# Nanobody variants against antitoxin HicB

The target is antitoxin HicB from Microcystis.

Target sequence: MSTSNKTKLESLEFYLGLKYPITIYPDDDEGYVSEIKDLPGCFTQGETIEETLANIDDARKLWLETAYEYGDHIPLPSTNIMGEVESF

Starting nanobody, numbered sequentially along the chain: QVQLVESGGGLVQAGGSLRLSCAASGFTADYYIMAWYRQAPGKQRELVAAIITAGITQYADFVKGRFTISRGNAKNTVYLQMNSLSVEDTAVYYCATILIGSGDLELQYWGQGTQVTVSS

Co-folded model of the target and the binder:
Amino acid sequence: MSTSNKTKLESLEFYLGLKYPITIYPDDDEGYVSEIKDLPGCFTQGETIEETLANIDDARKLWLETAYEYGDHIPLPSTNIMGEVESF
Amino acid sequence: QVQLVESGGGLVQAGGSLRLSCAASGFTADYYIMAWYRQAPGKQRELVAAIITAGITQYADFVKGRFTISRGNAKNTVYLQMNSLSVEDTAVYYCATILIGSGDLELQYWGQGTQVTVSS
Repeated sequence: MSTSNKTKLESLEFYLGLKYPITIYPDDDEGYVSEIKDLPGCFTQGETIEETLANIDDARKLWLETAYEYGDHIPLPSTNIMGEVESF
Repeated sequence: QVQLVESGGGLVQAGGSLRLSCAASGFTADYYIMAWYRQAPGKQRELVAAIITAGITQYADFVKGRFTISRGNAKNTVYLQMNSLSVEDTAVYYCATILIGSGDLELQYWGQGTQVTVSS
């Protein structure tokens, strides 16, 4: 009987603590748009950069909470660099 | 009490088209995301397309220009025009909305889904 490979590192709090890159674009007509490219459909808008950052953080939390609730795959942030330079 | 009602699903031959509709009611929010997701048997739900309050859109890579999300005259109605359908598009399609504001009141809601079946 093999040892179980549990994924206890997948708590909701673990994902909520991850640092996902945020991209912000100026919009010609309506302030700013932002997105988290690692989390499909996680994007929003605001009139100022400050408002837009607050809104995308809210969208991030909702996205992660929903994906966790339904057991969906949650991508890791694209800035995770652990071990990538280990060889050479 | 947010309500999302999908319609427009059905059986279609490969290469054909369908238009899905979603009517949302029962919410107020400064900003929202309205989206289409799909789930085939044995697979996870995946984003198809999304649109935010300002009308800016995102599409999943597999869409490849075949689908278009749009809003109707009422702000809370969205459509998904699906062209060049293939068997791989067979799934239940869900309308979803994410209500965005300050604090702990941010919520996500889902419709009951509409079946799309693409025959070869």

Every structure and every effect on binding here is a computational prediction, not a measurement.

## Round 1: D to K at position 30, G to S at position 103

Is it true that these replacements leave binding unaffected?

Prediction: No, binding rises, and both enter the running best.

In the binder's CDR1, D30 has no steady contact, whereas K30 forms a salt bridge with target E51. Position 103 makes no lasting contact either way. The charge reversal is the likelier cause, though it is not tested alone.

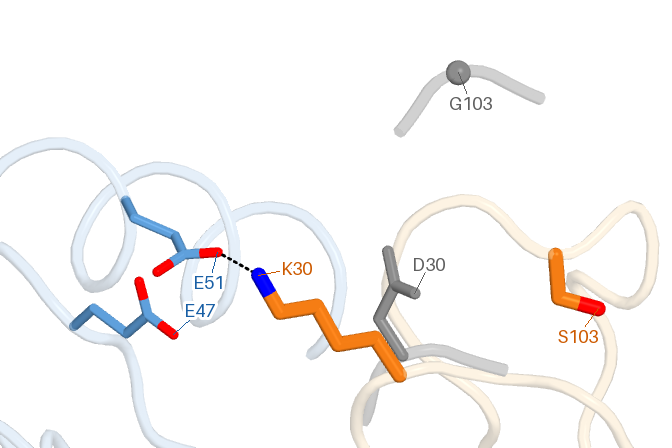
D to K at position 30 and G to S at position 103, with old side chains gray, new ones orange, and target E47 and E51 blue. Here and below, any dashes link polar atoms that lie close in one sampled model; the text follows the consensus of the predictions, so the two can differ.

## Round 2: I to D at position 98, I to S at position 100

Is binding enhanced by this pair?

Prediction: No, it is greatly diminished.

In CDR3, I98 rests against target L62, and I100 against target N55 and A59. The variant cannot be placed reliably, perhaps because polar side chains cover this helix poorly.

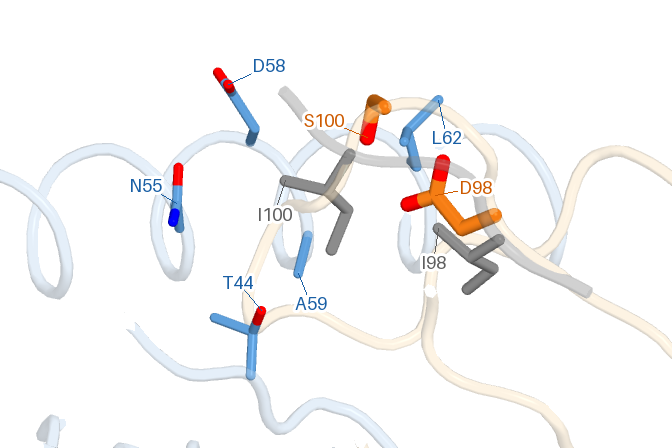
Replacements D98 and S100, overlaid on the earlier pose, with target N55, A59 and L62.

## Round 3: I to V at position 51, I to T at position 52

Do these replacements make a better or a worse binder?

Prediction: A far worse binder.

In CDR2, I51 only grazes target F43, while I52 packs against target F43 and T44. No dependable pose emerges. Lost hydrophobic bulk at 52 is a plausible cause, but the two effects cannot be separated.

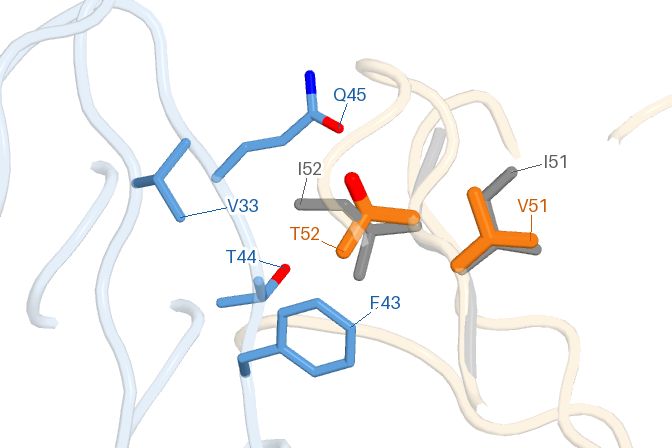
Replacements V51 and T52, overlaid on the earlier pose, with target F43 and T44.

## Round 4: Y to L at position 31

Which direction does binding move with this replacement?

Prediction: Sharply downward.

Binder Y31 lies across target Q45, G46 and E51 and hydrogen-bonds to E51. Leucine has neither the ring nor the hydroxyl, which may explain why its variant finds no convincing fit.

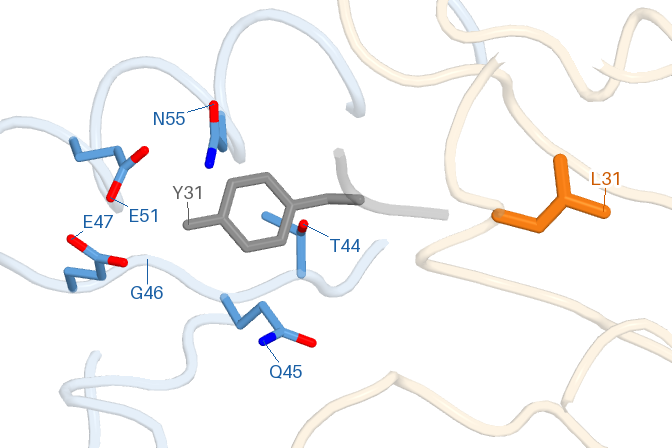
Y to L at position 31, overlaid on the earlier pose, with target Q45, G46 and E51.

## Round 5: L to F at position 99, I to D at position 100

Would binding be unaffected by this pair?

Prediction: No, it would drop steeply.

Binder L99 brushes target L62, and I100 covers target N55 and A59. The new contacts are uncertain, but aspartate near target D58 could be repelled, and the bulkier phenylalanine may also contribute.

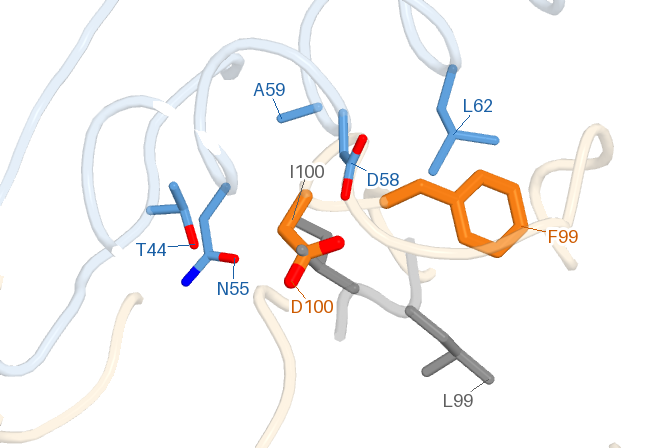
Replacements F99 and D100, overlaid on the earlier pose, with target N55, D58 and L62.

## Round 6: I to E at position 33, E to P at position 106

Does this variant enhance binding?

Prediction: No, it weakens binding severely.

I33 in CDR1 packs against target F43, while E106 in CDR3 hardly reaches target L62. The variant has no trustworthy pose. Charge beside the aromatic ring, a loop constrained by proline, or both could be responsible.

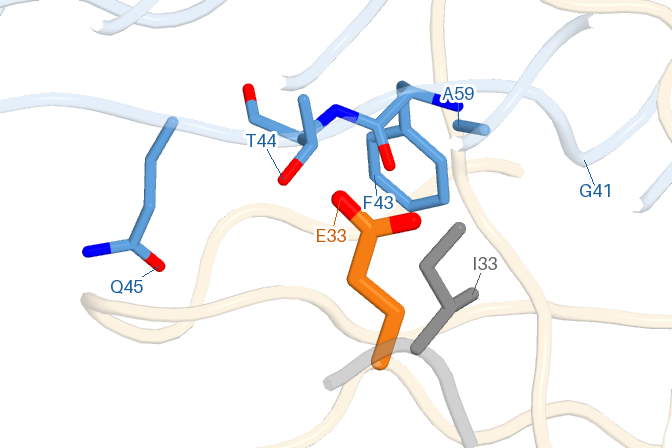
I to E at position 33, overlaid on the earlier pose, with target F43.

## Round 7: I to Q at position 33, I to N at position 52

Is the binder better or worse with these two amides?

Prediction: Much worse.

Both binder isoleucines press on target F43, and without them no reliable complex is modelled. The ring seems to prefer nonpolar neighbors even to uncharged polar ones.

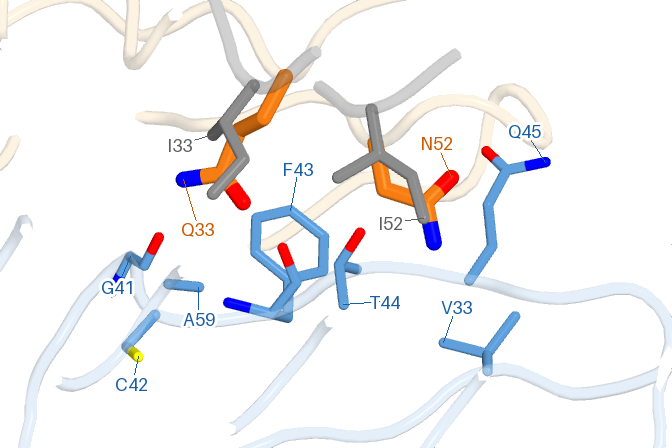
Replacements Q33 and N52, overlaid on the earlier pose, with target F43 and T44.

## Round 8: L to A at position 107

Which way does binding move with alanine here?

Prediction: Far downward.

L107 in CDR3 only skims target L62, yet the variant cannot be placed with confidence. So light a contact does not explain the loss.

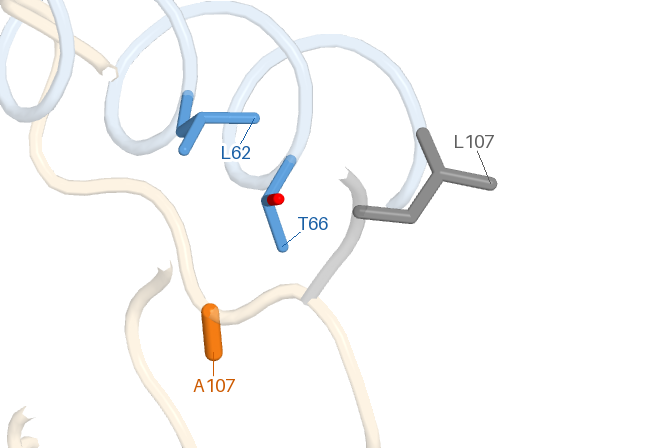
L to A at position 107, overlaid on the earlier pose, with target L62 and T66.

## Round 9: I to T at position 33, I to F at position 52, L to K at position 105

Is it true that this trio leaves binding unchanged?

Prediction: No, binding falls heavily.

Binder I33 and I52 both meet target F43, while L105 has no stable partner. The variant's placement is unresolved. One smaller and one larger neighbor may spoil the fit around F43, though no replacement is isolated.

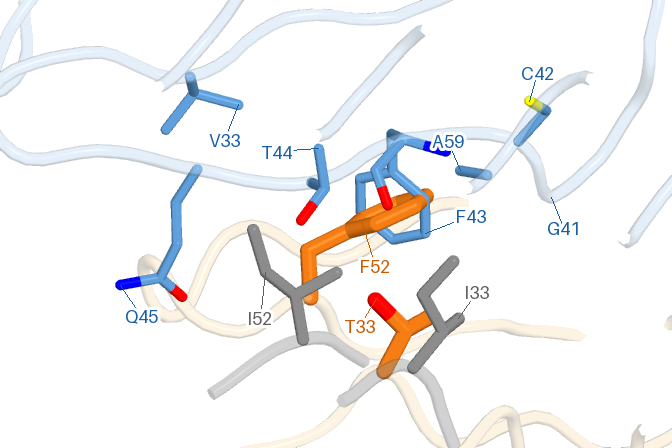
Replacements T33 and F52, overlaid on the earlier pose, with target F43 and T44.

## Round 10: I to M at position 98

Is binding enhanced by methionine here?

Prediction: Yes, enhanced, and M98 joins K30 and S103 in the running best.

Both side chains pack against target L62. Methionine stays hydrophobic but is longer and unbranched, so it may settle more comfortably against the helix.

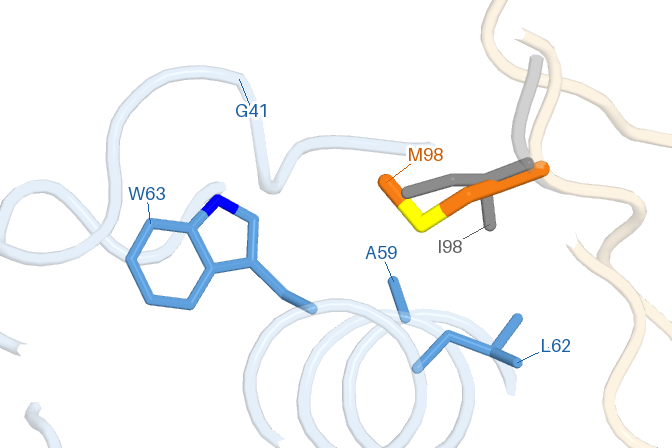
I to M at position 98, with target A59, L62 and W63.

## Round 11: G to Y at position 101, L to F at position 107

Do these aromatic replacements give a better or a worse binder?

Prediction: A much worse binder.

Binder G101 lightly touches target N55 and D58, as L107 does target L62. No credible pose results, possibly because the rings crowd the helix or reshape CDR3.

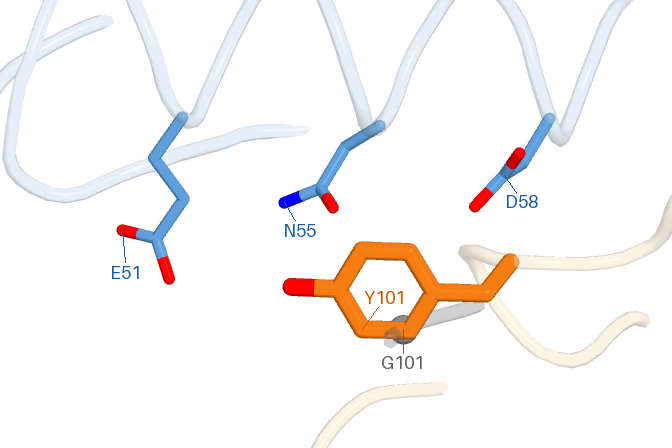
G to Y at position 101, overlaid on the earlier pose, with target N55 and D58.

## Round 12: I to E at position 56

In which direction does glutamate move binding?

Prediction: Steeply downward.

I56 in CDR2 sits against target V33, while glutamate's contacts cannot be assigned. The replacement probably gives up a close hydrophobic fit.

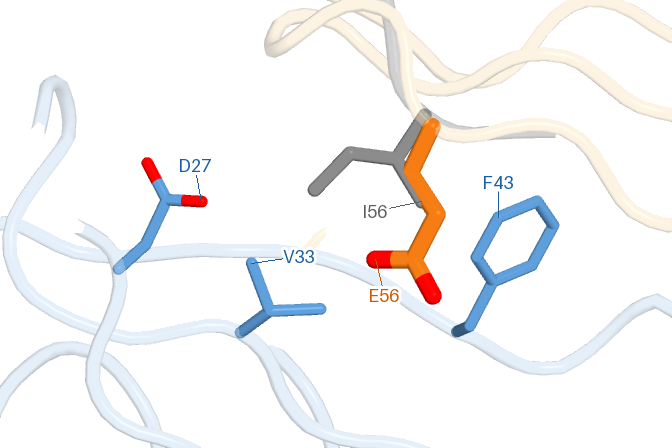
I to E at position 56, overlaid on the earlier pose, with target D27 and V33.

## Round 13: I to L at position 56

Would leucine here leave binding unaffected?

Prediction: No, binding would drop greatly.

Leucine matches isoleucine in size and hydrophobicity, yet this variant also lacks a reliable pose. The contact with target V33 may depend on isoleucine's particular branching.

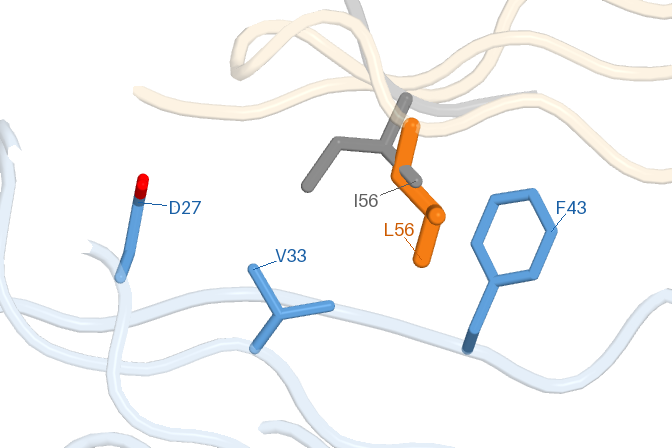
I to L at position 56, with target V33 and F43.

## Round 14: Y to L at position 31, T to L at position 53, Q to S at position 108

Is binding enhanced by this combination?

Prediction: No, it is strongly diminished.

In the running best, Y31 hydrogen-bonds to target E51, T53 makes a backbone hydrogen bond with target Q45, and Q108 hydrogen-bonds to target T66. The variant's contacts are unclear. L31 is costly alone in round 4, so the other replacements cannot be judged.

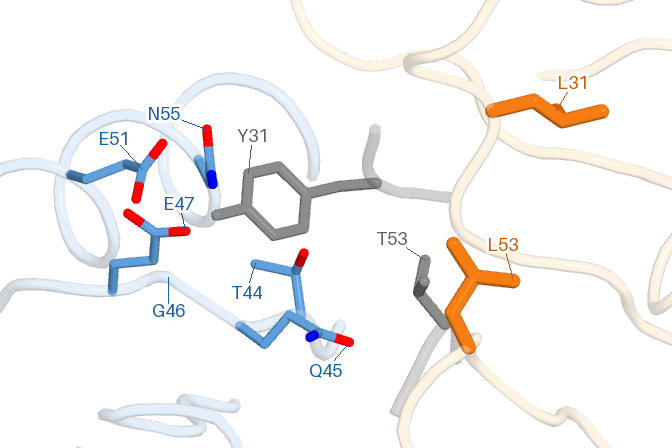
Replacements L31 and L53, overlaid on the earlier pose, with target Q45 and E51.

## Round 15: L to I at position 99, E to A at position 106, L to G at position 107

Do these CDR3 replacements make the binder better or worse?

Prediction: Better, and all three enter the running best.

Before and after, positions 99 and 107 graze target L62, and 106 has no steady contact. Elsewhere, binder M98 gains packing on target W63, while binder A54 loses contact with target E30 and Q108 loses its hydrogen bond to target T66. The loop may be settling differently. Given round 8, simply shrinking residue 107 is an unlikely explanation.

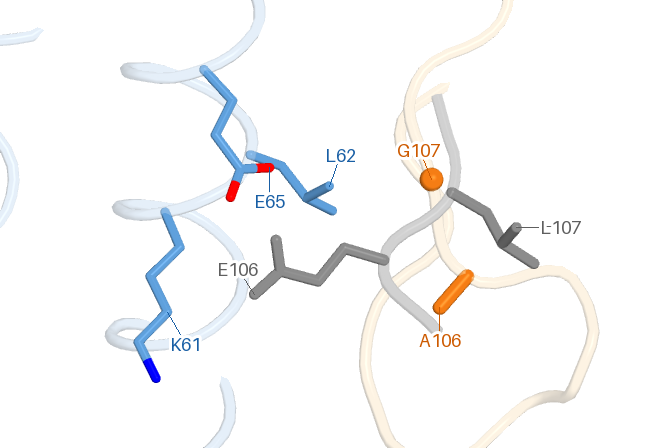
Replacements A106 and G107, with target K61, L62 and E65.

## Round 16: I to Q at position 52, Q to W at position 58, G to N at position 101

Where does binding move with this trio?

Prediction: A long way downward.

Binder Q52 still meets target F43 and T44, but no longer Q45. Binder W58 keeps the F43 contact but loses glutamine's hydrogen bonds to target E35 and G41. Position 101 trades a backbone hydrogen bond with target D58 for a bond to target N55. Binder Q44 and T53 also lose contacts, so the cause may be shared.

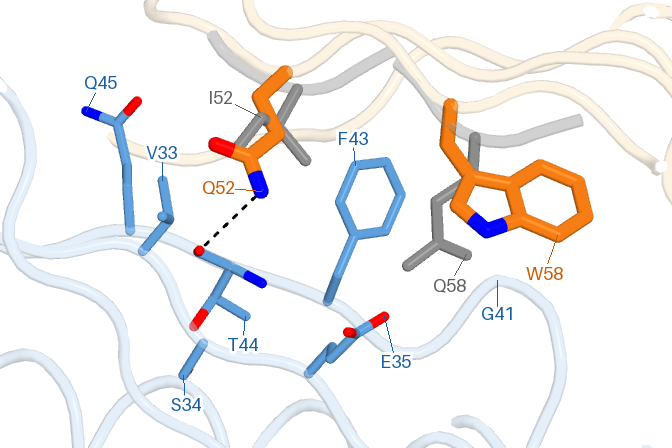
Replacements Q52 and W58, with target E35, G41, F43 and Q45.

## Round 17: Q to F at position 58

Is it true that phenylalanine here leaves binding unaffected?

Prediction: No, binding drops sharply.

Binder F58 still packs against target F43 but cannot hydrogen-bond to target E35 or the G41 backbone, and binder I52 loses its contact with target T44. Aromatic packing apparently cannot replace glutamine's polar links.

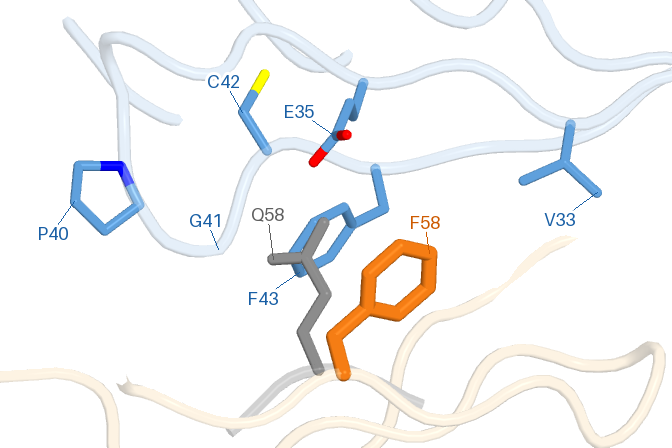
Q to F at position 58, with target E35, G41 and F43.

## What this target wants

The best design comes from round 15 and is predicted to bind far better than the start. It carries K30, M98, I99, S103, A106 and G107.

Final sequence: QVQLVESGGGLVQAGGSLRLSCAASGFTAKYYIMAWYRQAPGKQRELVAAIITAGITQYADFVKGRFTISRGNAKNTVYLQMNSLSVEDTAVYYCATMIIGSSDLAGQYWGQGTQVTVSS

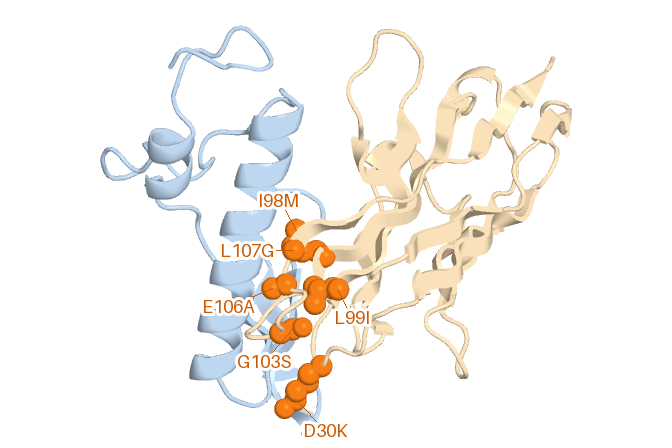
The final complex, with the target pale blue, the binder pale orange and side chains that differ from the start as orange spheres.

Along the target's strands, the predictions favor binder isoleucines at 33 and 52 against F43 and at 56 against V33, plus a hydrogen-bonding glutamine at 58. They favor tyrosine at 31 and probably a positive charge at 30, which pairs with target E47 in the final model.

Against the target helix from N55 to W63, they favor hydrophobic M98 and I100, with glycine kept at 101. Binder framework residues Q44, R45 and W110, never varied, add contacts from target Y70 to H73.

The predictions disfavor polar replacements at the hydrophobic positions, aromatics at 58, and leucine at 31 or 56. Even the lightly engaged position 107 calls for care, since its effect may depend on the surrounding loop.